Biochemist: The target is an HPt domain-containing protein from Lachnospiraceae: MNEENKKLLLEAGVDLDRTMERFMNNEGLYLKFLKRFPEDPNYAQMKENIENRQYEEAFKNAHTLKGLSGNLGLEPFYQTISALTEQLRNQNLDHLEESMKEAEEVYGMLIQKISRL

The starting binder is a nanobody: EVQLVESGGGLVQPGRSLTLSCAASGFTVSDNGMGWYRQAPGKQRELVAAIAGGSTYYADSVKGRFTISRDNAKNSIYLQMNSLRPEDTALYYCAKWNGDILAMLPYIKPDYWGQGTQVTVSS

The two are predicted to dock like this:
């Protein structure tokens, strides 16, 4: 992995050592999955499902995003999507708008950093 | 604490069937990728089958003969092994990944492994 990509990933909050160990040090494959993350339809679908009060479907979207972000080492987004996943699982919606606002901010910054890889 | 306990191994003749079981505790199997690895003597551990979400994966060497399944009420997964061959002789391990993204599972390390259950296919 070149030094410029390493710097971008560290700025994005990736624990590079643990993430690379998880991918058995296959840097090319990791970057391939990472570059596809912005194209994954689940974030947009989660937002639409929440707007339409389809909380069971939004939970499925959030759960997928949690797995993706956790395995890719995207720690700031992983923390926000984990909170959303549990809120949607239990339909405990008191903090849903606050959590979605935080998720949108983190997701937006993450997508921008990934685009520069 | 995460635990994976395999059972159902044994000595069988070629052409016969076995069902392996893996009882999981400390997490929910339906929230995670689950699978079976095997390690034959002198060989590397290889992924045999995996299940995540509503999808399954099988290694080419077992496709059509082995079936992975999940019982959420018992928090368990199973491997039905039909038409067993001597080449299927191995220590079979239950494995757990974080998340349920099937397409990623062959390419990332599981979080946890069981102790393994021995399957021996011999005349």
């Amino acid at each position: 992995m070149n030094e410029e990509n390493k710097k971008l990933l560290l700025e994005a909050g990736v624990d590079l050592d643990r993430t690379m160990e998880r991918f058995m040090n296959n840097e090319g494959l990791y970057l391939k999955f990472l570059k596809r993350f912005p194209e994954d339809p689940n974030y947009a679908q989660m937002k639409e499902n929440i707007e339409n009060r389809q909380y069971e479907e939004a939970f499925k979207n959030a759960h997928t995003l949690k797995g993706l972000s956790g395995n890719l080492g995207l720690e700031p987004f992983y923390q926000t999507i984990s909170a959303l996943t549990e809120q949607l699982r239990n339909q405990n919606l008191d903090h849903l708008e606050e959590s979605m606002k935080e998720a949108e901010e983190v997701y937006g910054m993450l997508i921008q950093k990934i685009s520069r890889l | 604490e995460v635990q994976l306990v395999e059972s159902g191994g044994g000595l069988v003749q070629p052409g016969r069937s076995l069902t392996l079981s893996c009882a999981a505790s400390g997490f929910t199997v339906s929230d995670n990728g689950m699978g079976w690895y095997r390690q034959a003597p002198g060989k590397q551990r290889e992924l045999v089958a995996a299940i995540a979400g509503g999808s399954t994966y099988y290694a080419d060497s077992v496709k059509g003969r082995f079936t992975i399944s999940r019982d959420n009420a018992k928090n368990s997964i199973y491997l039905q092994m039909n038409s067993l061959r001597p080449e299927d002789t191995a220590l079979y391990y239950c494995a757990k990944w974080n998340g349920d993204i099937l397409a990623m599972l062959p390419y990332i390390k599981p979080d946890y492994w069981g102790q393994g259950t021995q399957v021996t296919v011999s005349s």

Where do they meet?

Structural biologist: On a mostly helical surface. Numbering each chain sequentially, the target's Phe23, Leu29, Phe33, Leu68 and Leu72 form a hydrophobic patch, accompanied by polar residues such as Arg22, His63, Thr64 and Asn71. The nanobody uses CDR3, plus Asp31 in CDR1. Every structure and binding outcome here is computed, not measured.

Biochemist: The first candidate combines Asp31 to Thr with Tyr107 to His in CDR3. What happens?

Structural biologist: Predicted affinity falls sharply. Position 31 loses its salt bridge to target Arg89 and its backbone hydrogen bond to His63, while His107 keeps target Leu29 but loses Phe33. The pose shifts, and binder Asn98 and Asp100 lose hydrogen bonds too. Either edit could be responsible.

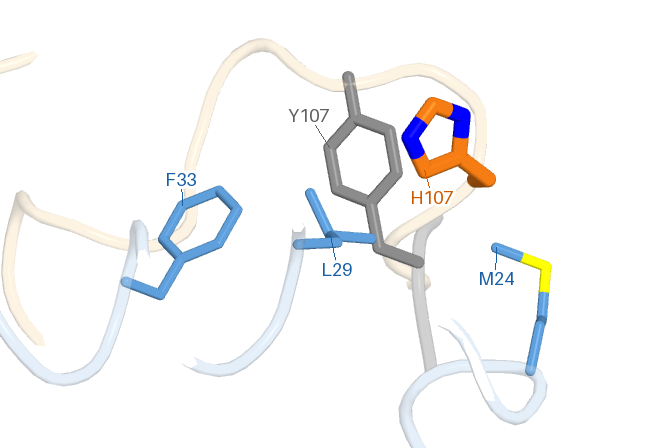
Tyr107 to His, with the old side chain gray, the new one orange, and target Met24, Leu29 and Phe33 blue. The close-ups each come from a single predicted structure, whose polar contacts are dashed; the discussion ignores those that don't recur across predictions.

Biochemist: What about Ile108 to Val, in CDR3?

Structural biologist: The modelled interface deteriorates. Isoleucine rests against target Arg22, Phe23 and Asn71, whereas valine reaches only the first two. That extra carbon probably supplies useful reach.

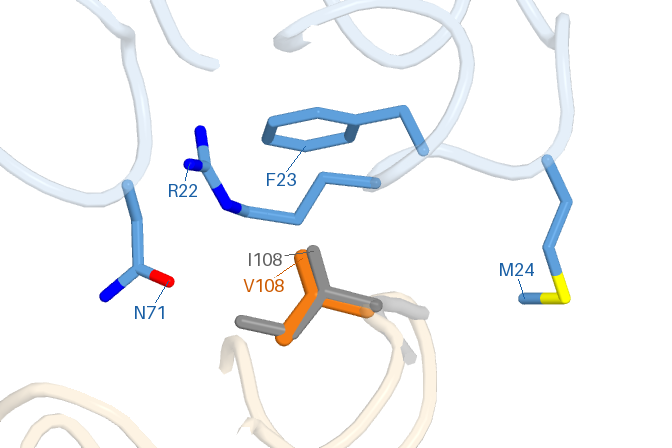
Ile108 to Val, beside target Arg22, Phe23, Met24 and Asn71.

Biochemist: And Ala103 to Trp, in the same loop?

Structural biologist: Predicted affinity rises, and this becomes the running best. Alanine only grazes target Phe33, but tryptophan lies against both Phe33 and Leu68. Its broad ring likely covers enough hydrophobic surface to outweigh the contact lost between binder Met104 and target Phe23.

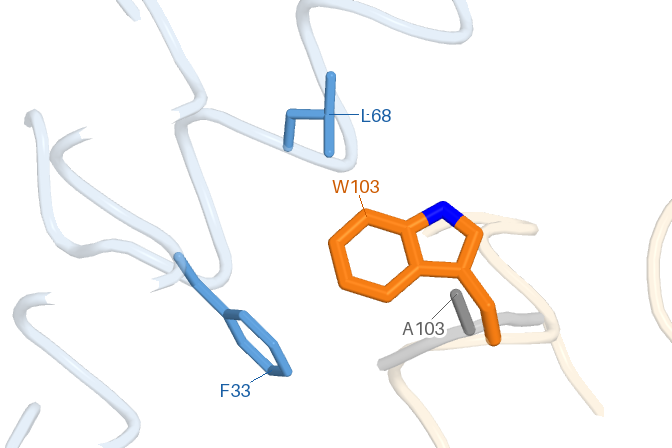
Ala103 to Trp, with target Phe33 and Leu68.

Biochemist: With Trp103 in place, what does Asp31 to Thr do alone?

Structural biologist: It is predicted to be very harmful. Threonine touches target His63, but the backbone hydrogen bond is gone, and a neutral side chain cannot keep the salt bridge to Arg89. Several CDR3 contacts also disappear, and a new salt bridge from binder Asp111 to target Arg22 apparently cannot compensate.

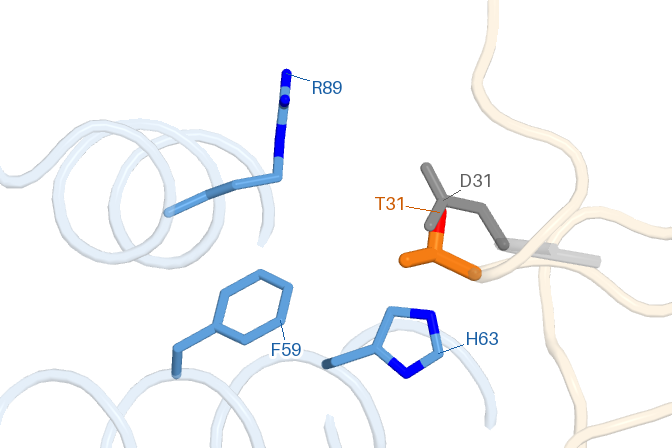
Asp31 to Thr, near target Phe59, His63 and Arg89.

Biochemist: How does Trp103 to Pro fare?

Structural biologist: The modelled interface deteriorates badly. Proline gives up target Leu68 and merely brushes Phe33. Binder Met104 regains target Phe23, but binder Asp100 loses its hydrogen bond to His63. Proline offers much less surface, and its constrained backbone may also disturb the loop.

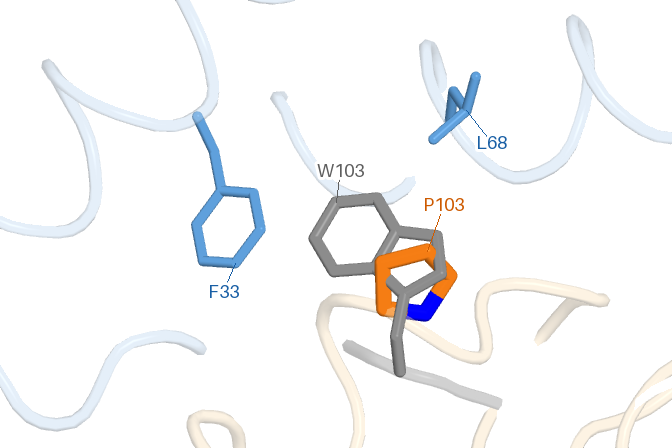
Trp103 to Pro, with target Phe33 and Leu68.

Biochemist: And Trp103 to Tyr?

Structural biologist: Predicted affinity falls steeply. Tyrosine keeps target Phe33 but contacts Arg36 in place of Leu68, and binder Asn98, Asp100 and Ile101 each lose a contact. Being aromatic seems insufficient here; tryptophan's larger double ring may fit in a way that a single ring with a hydroxyl cannot.

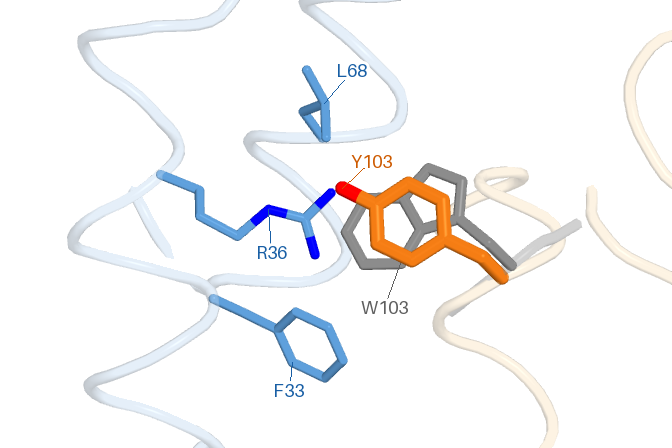
Trp103 to Tyr, among target Phe33, Arg36 and Leu68.

Biochemist: What about Trp103 to Gly together with Tyr107 to Phe?

Structural biologist: The pair is predicted to be very harmful. Phe107 retains tyrosine's contacts with target Leu29 and Phe33, while Gly103 loses Leu68 and hardly meets Phe33. Binder Asp100 also lets go of target His63. Removing the tryptophan is the likelier cause, though this candidate cannot separate the edits.

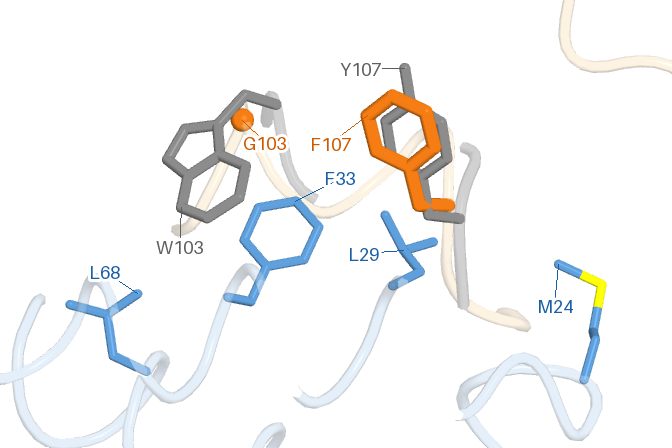
Trp103 to Gly and Tyr107 to Phe, with target Met24, Leu29, Phe33 and Leu68.

Biochemist: How about Gly99 to Leu with Lys109 to Leu, both in CDR3?

Structural biologist: The modelled interface improves, so both join Trp103 in the running best. Glycine only skims target Gly67, whereas Leu99 settles against Gly67 and Leu68. Leu109 gives up lysine's salt bridge to target Glu21 but keeps the Met24 contact and the hydrogen bond between its backbone and Arg22's.

Elsewhere, binder Asp100 gains packing and a hydrogen bond with target Thr64, and binder Met104 recovers Phe23. Binder Asp31, Ile101 and Trp103 lose target Arg89, Gly67 and Leu68, respectively. Better packing may offset the two lost salt bridges, but neither edit can be credited alone.

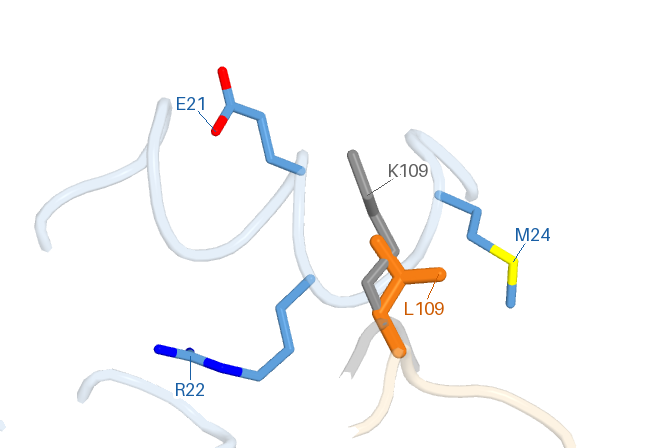
Lys109 to Leu, beside target Glu21, Arg22 and Met24.

Biochemist: On that background, what does Tyr107 to His do alone?

Structural biologist: Predicted affinity falls. Histidine still meets target Leu29 and Phe33, so its smaller, more polar ring may simply suit them less well. Binder Met104 also trades target Leu72 for Leu68, and binder Asp100 slips off His63.

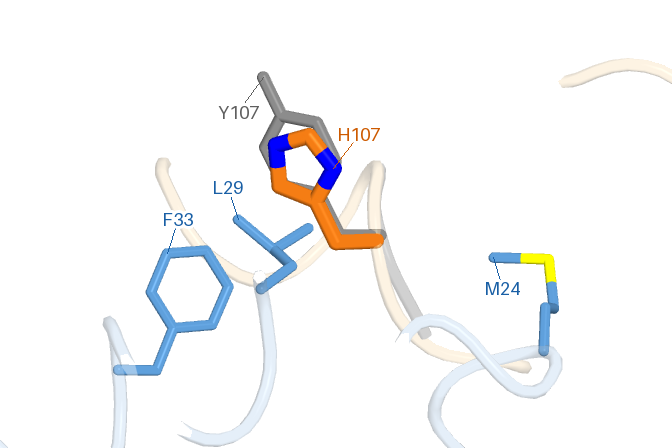
Tyr107 to His, near target Met24, Leu29 and Phe33.

Biochemist: And Asp100 to Ser with Ile108 to His?

Structural biologist: The modelled interface deteriorates severely. In the running best, Asp100 engages target His63 and Thr64, and Ile108 sits against Arg22, Phe23 and Asn71. This candidate cannot be placed reliably on the target, so there are no new contacts to show which edit matters more.

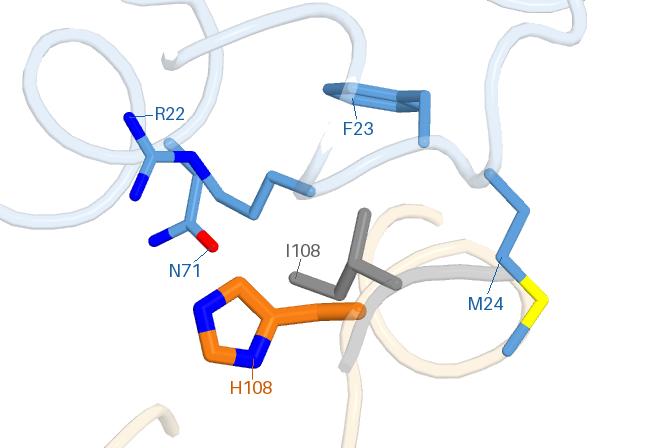
Ile108 to His, with target Arg22, Phe23, Met24 and Asn71.

Biochemist: What does Asp31 to Thr do now that both leucines are present?

Structural biologist: It is predicted to be harmful. This time there is no salt bridge to lose, and the backbone hydrogen bond to target His63 survives. The cost may be indirect: binder Asp100 loses target His63, binder Ile108 loses Arg22, and binder Met104 moves from Leu72 to Leu68.

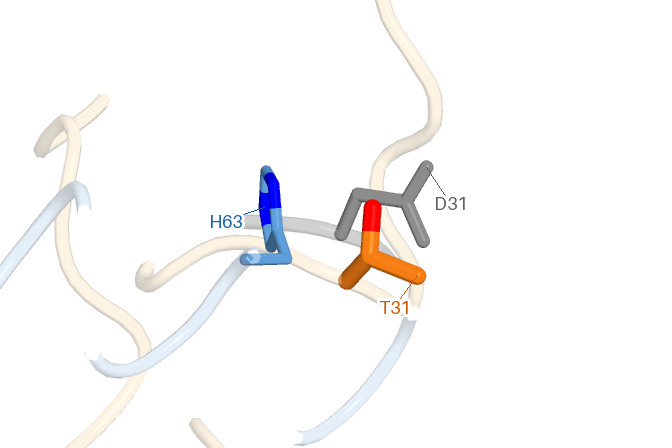
Asp31 to Thr, next to target His63.

Biochemist: What about Met104 to Asn, in the middle of CDR3?

Structural biologist: Predicted affinity falls sharply. Methionine nestles among target Phe23, Phe33 and Leu72, and with asparagine no dependable pose emerges. A short polar amide is presumably a poor substitute for a flexible hydrophobic chain there.

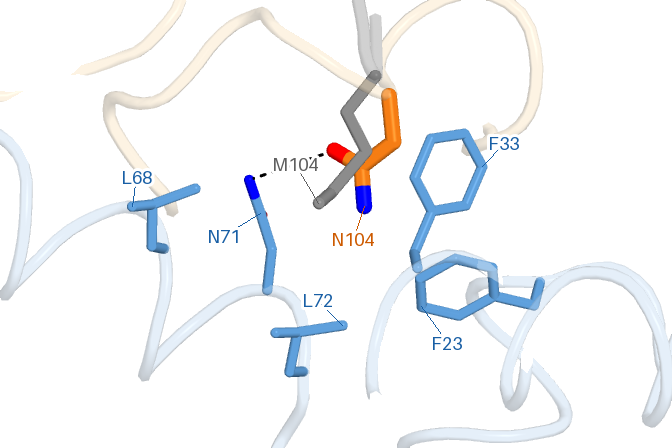
Met104 to Asn, among target Phe23, Phe33, Leu68, Asn71 and Leu72.

Biochemist: And Asp100 to His with Met104 to Tyr?

Structural biologist: Together they are predicted to be very harmful. His100 keeps the hydrogen bond to target Thr64 but loses His63. Tyr104 keeps target Phe33, exchanging Phe23 and Leu72 for Leu68. Binder Asn98 also loses its backbone hydrogen bond to target Asn71, and binder Ile108 leaves Arg22. One or both rings may push the loop out of its fit.

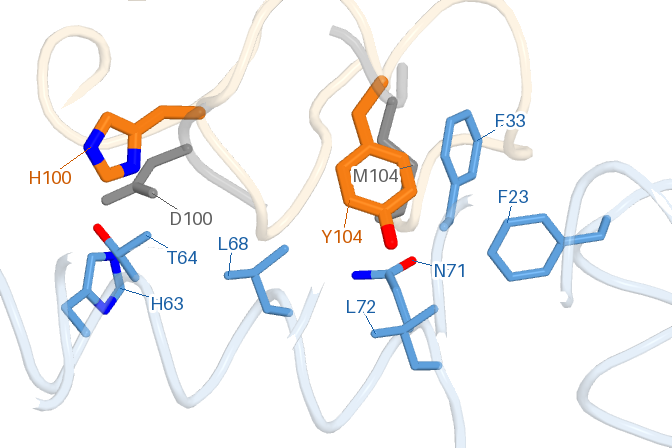
Asp100 to His and Met104 to Tyr, with target residues including Phe23, Phe33, His63, Thr64 and Leu72.

Biochemist: How does Pro106 to Ile fare?

Structural biologist: The modelled interface deteriorates greatly. Proline scarcely touches target Met24, and isoleucine makes no lasting contact, so direct contacts explain little. Binder Asp100 does lose its packing against target His63 and Thr64, suggesting that proline helps shape CDR3.

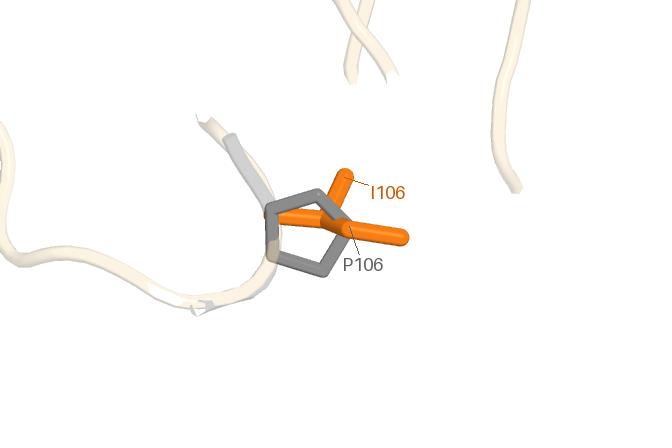
Pro106 to Ile, with no target residue near enough to draw.

Biochemist: What about Tyr107 to Leu?

Structural biologist: Predicted affinity falls a long way. Tyrosine lies across target Leu29 and Phe33, while the leucine candidate has no trustworthy placement. Taken with histidine, this suggests that the position favors a large aromatic ring over hydrophobicity alone.

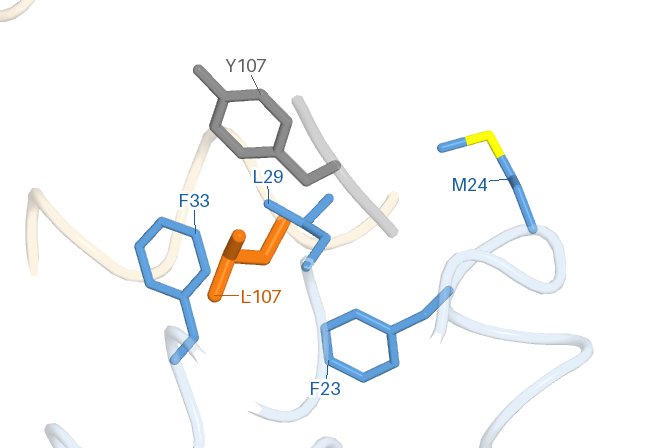
Tyr107 to Leu, near target Phe23, Met24, Leu29 and Phe33.

Biochemist: And Ile101 to Arg, also in CDR3?

Structural biologist: It is predicted to be harmless, with no clear gain, so the running best stays. Arginine keeps target Thr64 but loses Leu68. Meanwhile binder Trp103 leaves target Phe33 for Phe37, Asp40 and Leu68, which may compensate.

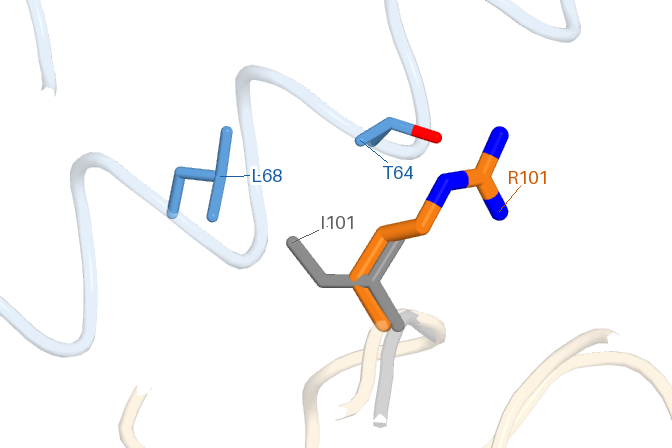
Ile101 to Arg, beside target Thr64 and Leu68.

Biochemist: What about Ile101 to Val?

Structural biologist: Predicted affinity rises, and Val101 enters the running best. Isoleucine presses against target Thr64 and Leu68, whereas valine only brushes them, so the contacts do not explain the gain. Perhaps the smaller side chain lets its neighbors settle more comfortably.

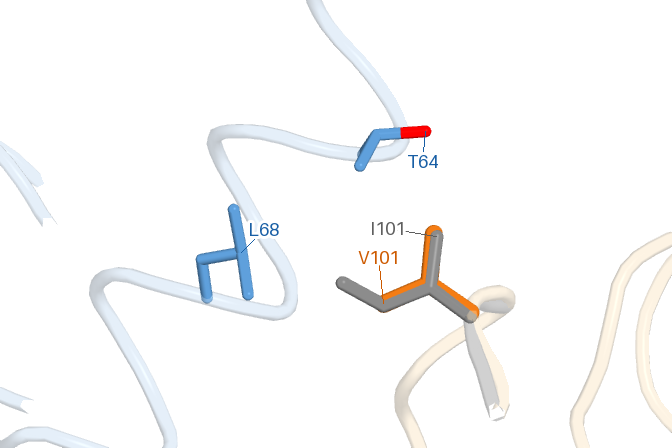
Ile101 to Val, beside target Thr64 and Leu68.

Biochemist: How about Pro106 to Ala with Leu109 to Phe?

Structural biologist: The modelled interface deteriorates drastically. Beforehand, Pro106 grazes target Met24, while Leu109 rests on Met24 and hydrogen-bonds to Arg22 through the backbone. Afterward, the pose is too uncertain to read. A looser loop, a bulkier side chain or both could be responsible.

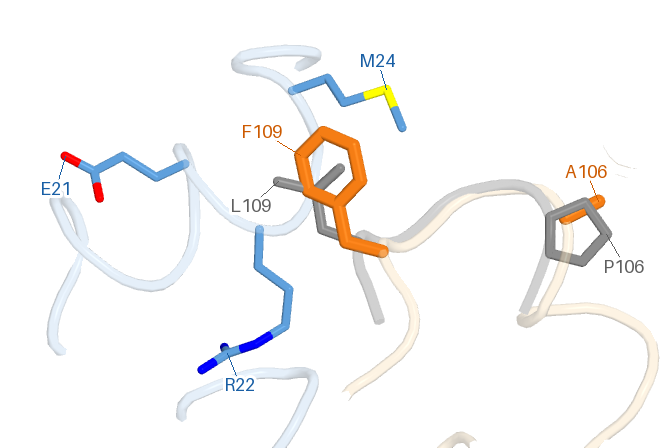
Pro106 to Ala and Leu109 to Phe, with target Glu21, Arg22 and Met24.

Biochemist: And Ile108 to Trp?

Structural biologist: It is predicted to be very harmful. Isoleucine's fit against target Arg22, Phe23 and Asn71 gives way to an unreliable pose. Tryptophan may be too bulky for a spot where valine seems too short.

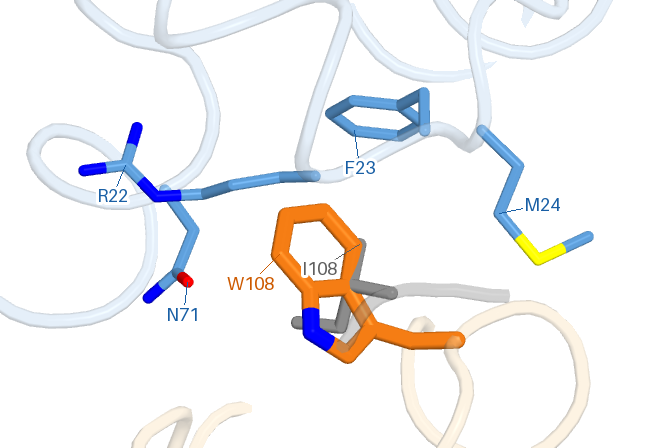
Ile108 to Trp, among target Arg22, Phe23, Met24 and Asn71.

Biochemist: Which design is best overall?

Structural biologist: The one carrying Gly99 to Leu, Ile101 to Val, Ala103 to Trp and Lys109 to Leu. Its interface is confidently modelled, and its predicted affinity is far above the start's: EVQLVESGGGLVQPGRSLTLSCAASGFTVSDNGMGWYRQAPGKQRELVAAIAGGSTYYADSVKGRFTISRDNAKNSIYLQMNSLRPEDTALYYCAKWNLDVLWMLPYILPDYWGQGTQVTVSS

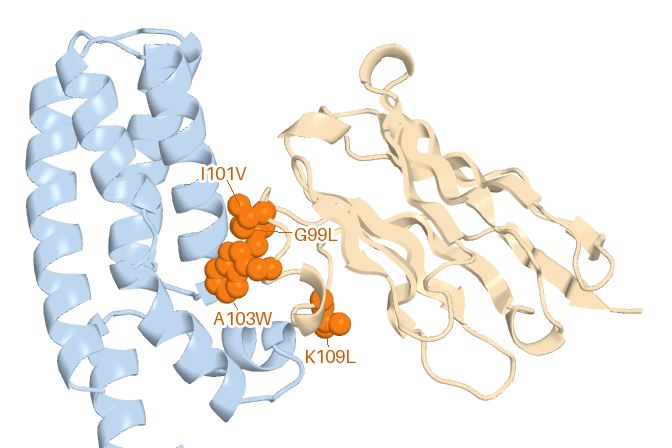
The final complex, with the target pale blue, the binder pale orange and the side chains that differ from the start as orange spheres.

Biochemist: So what does this target want from a binder?

Structural biologist: The predictions favor a CDR3 that covers the hydrophobic patch with closely matched shapes. That means a broad Trp103 against target Phe33, Arg36 and Leu68, a flexible Met104 among Phe23, Phe33 and Leu72, an aromatic Tyr107 over Leu29 and Phe33, and a medium-sized Ile108 against Arg22, Phe23 and Asn71. Binder Leu99 and Leu109, favored as a pair, cover target Gly67, Leu68 and Met24.

Around this core, binder Asp100 hydrogen-bonds to target Thr64, and the backbones of binder Asp31, Asn98 and Leu109 bond to target His63, Asn71 and Arg22, respectively. The predictions also favor keeping the binder's Asp31 and Pro106, with a small valine at the more tolerant position 101. They disfavor shrinking Trp103, putting a short polar residue at 104, replacing Tyr107 with histidine or leucine, and making Ile108 either shorter or much bulkier.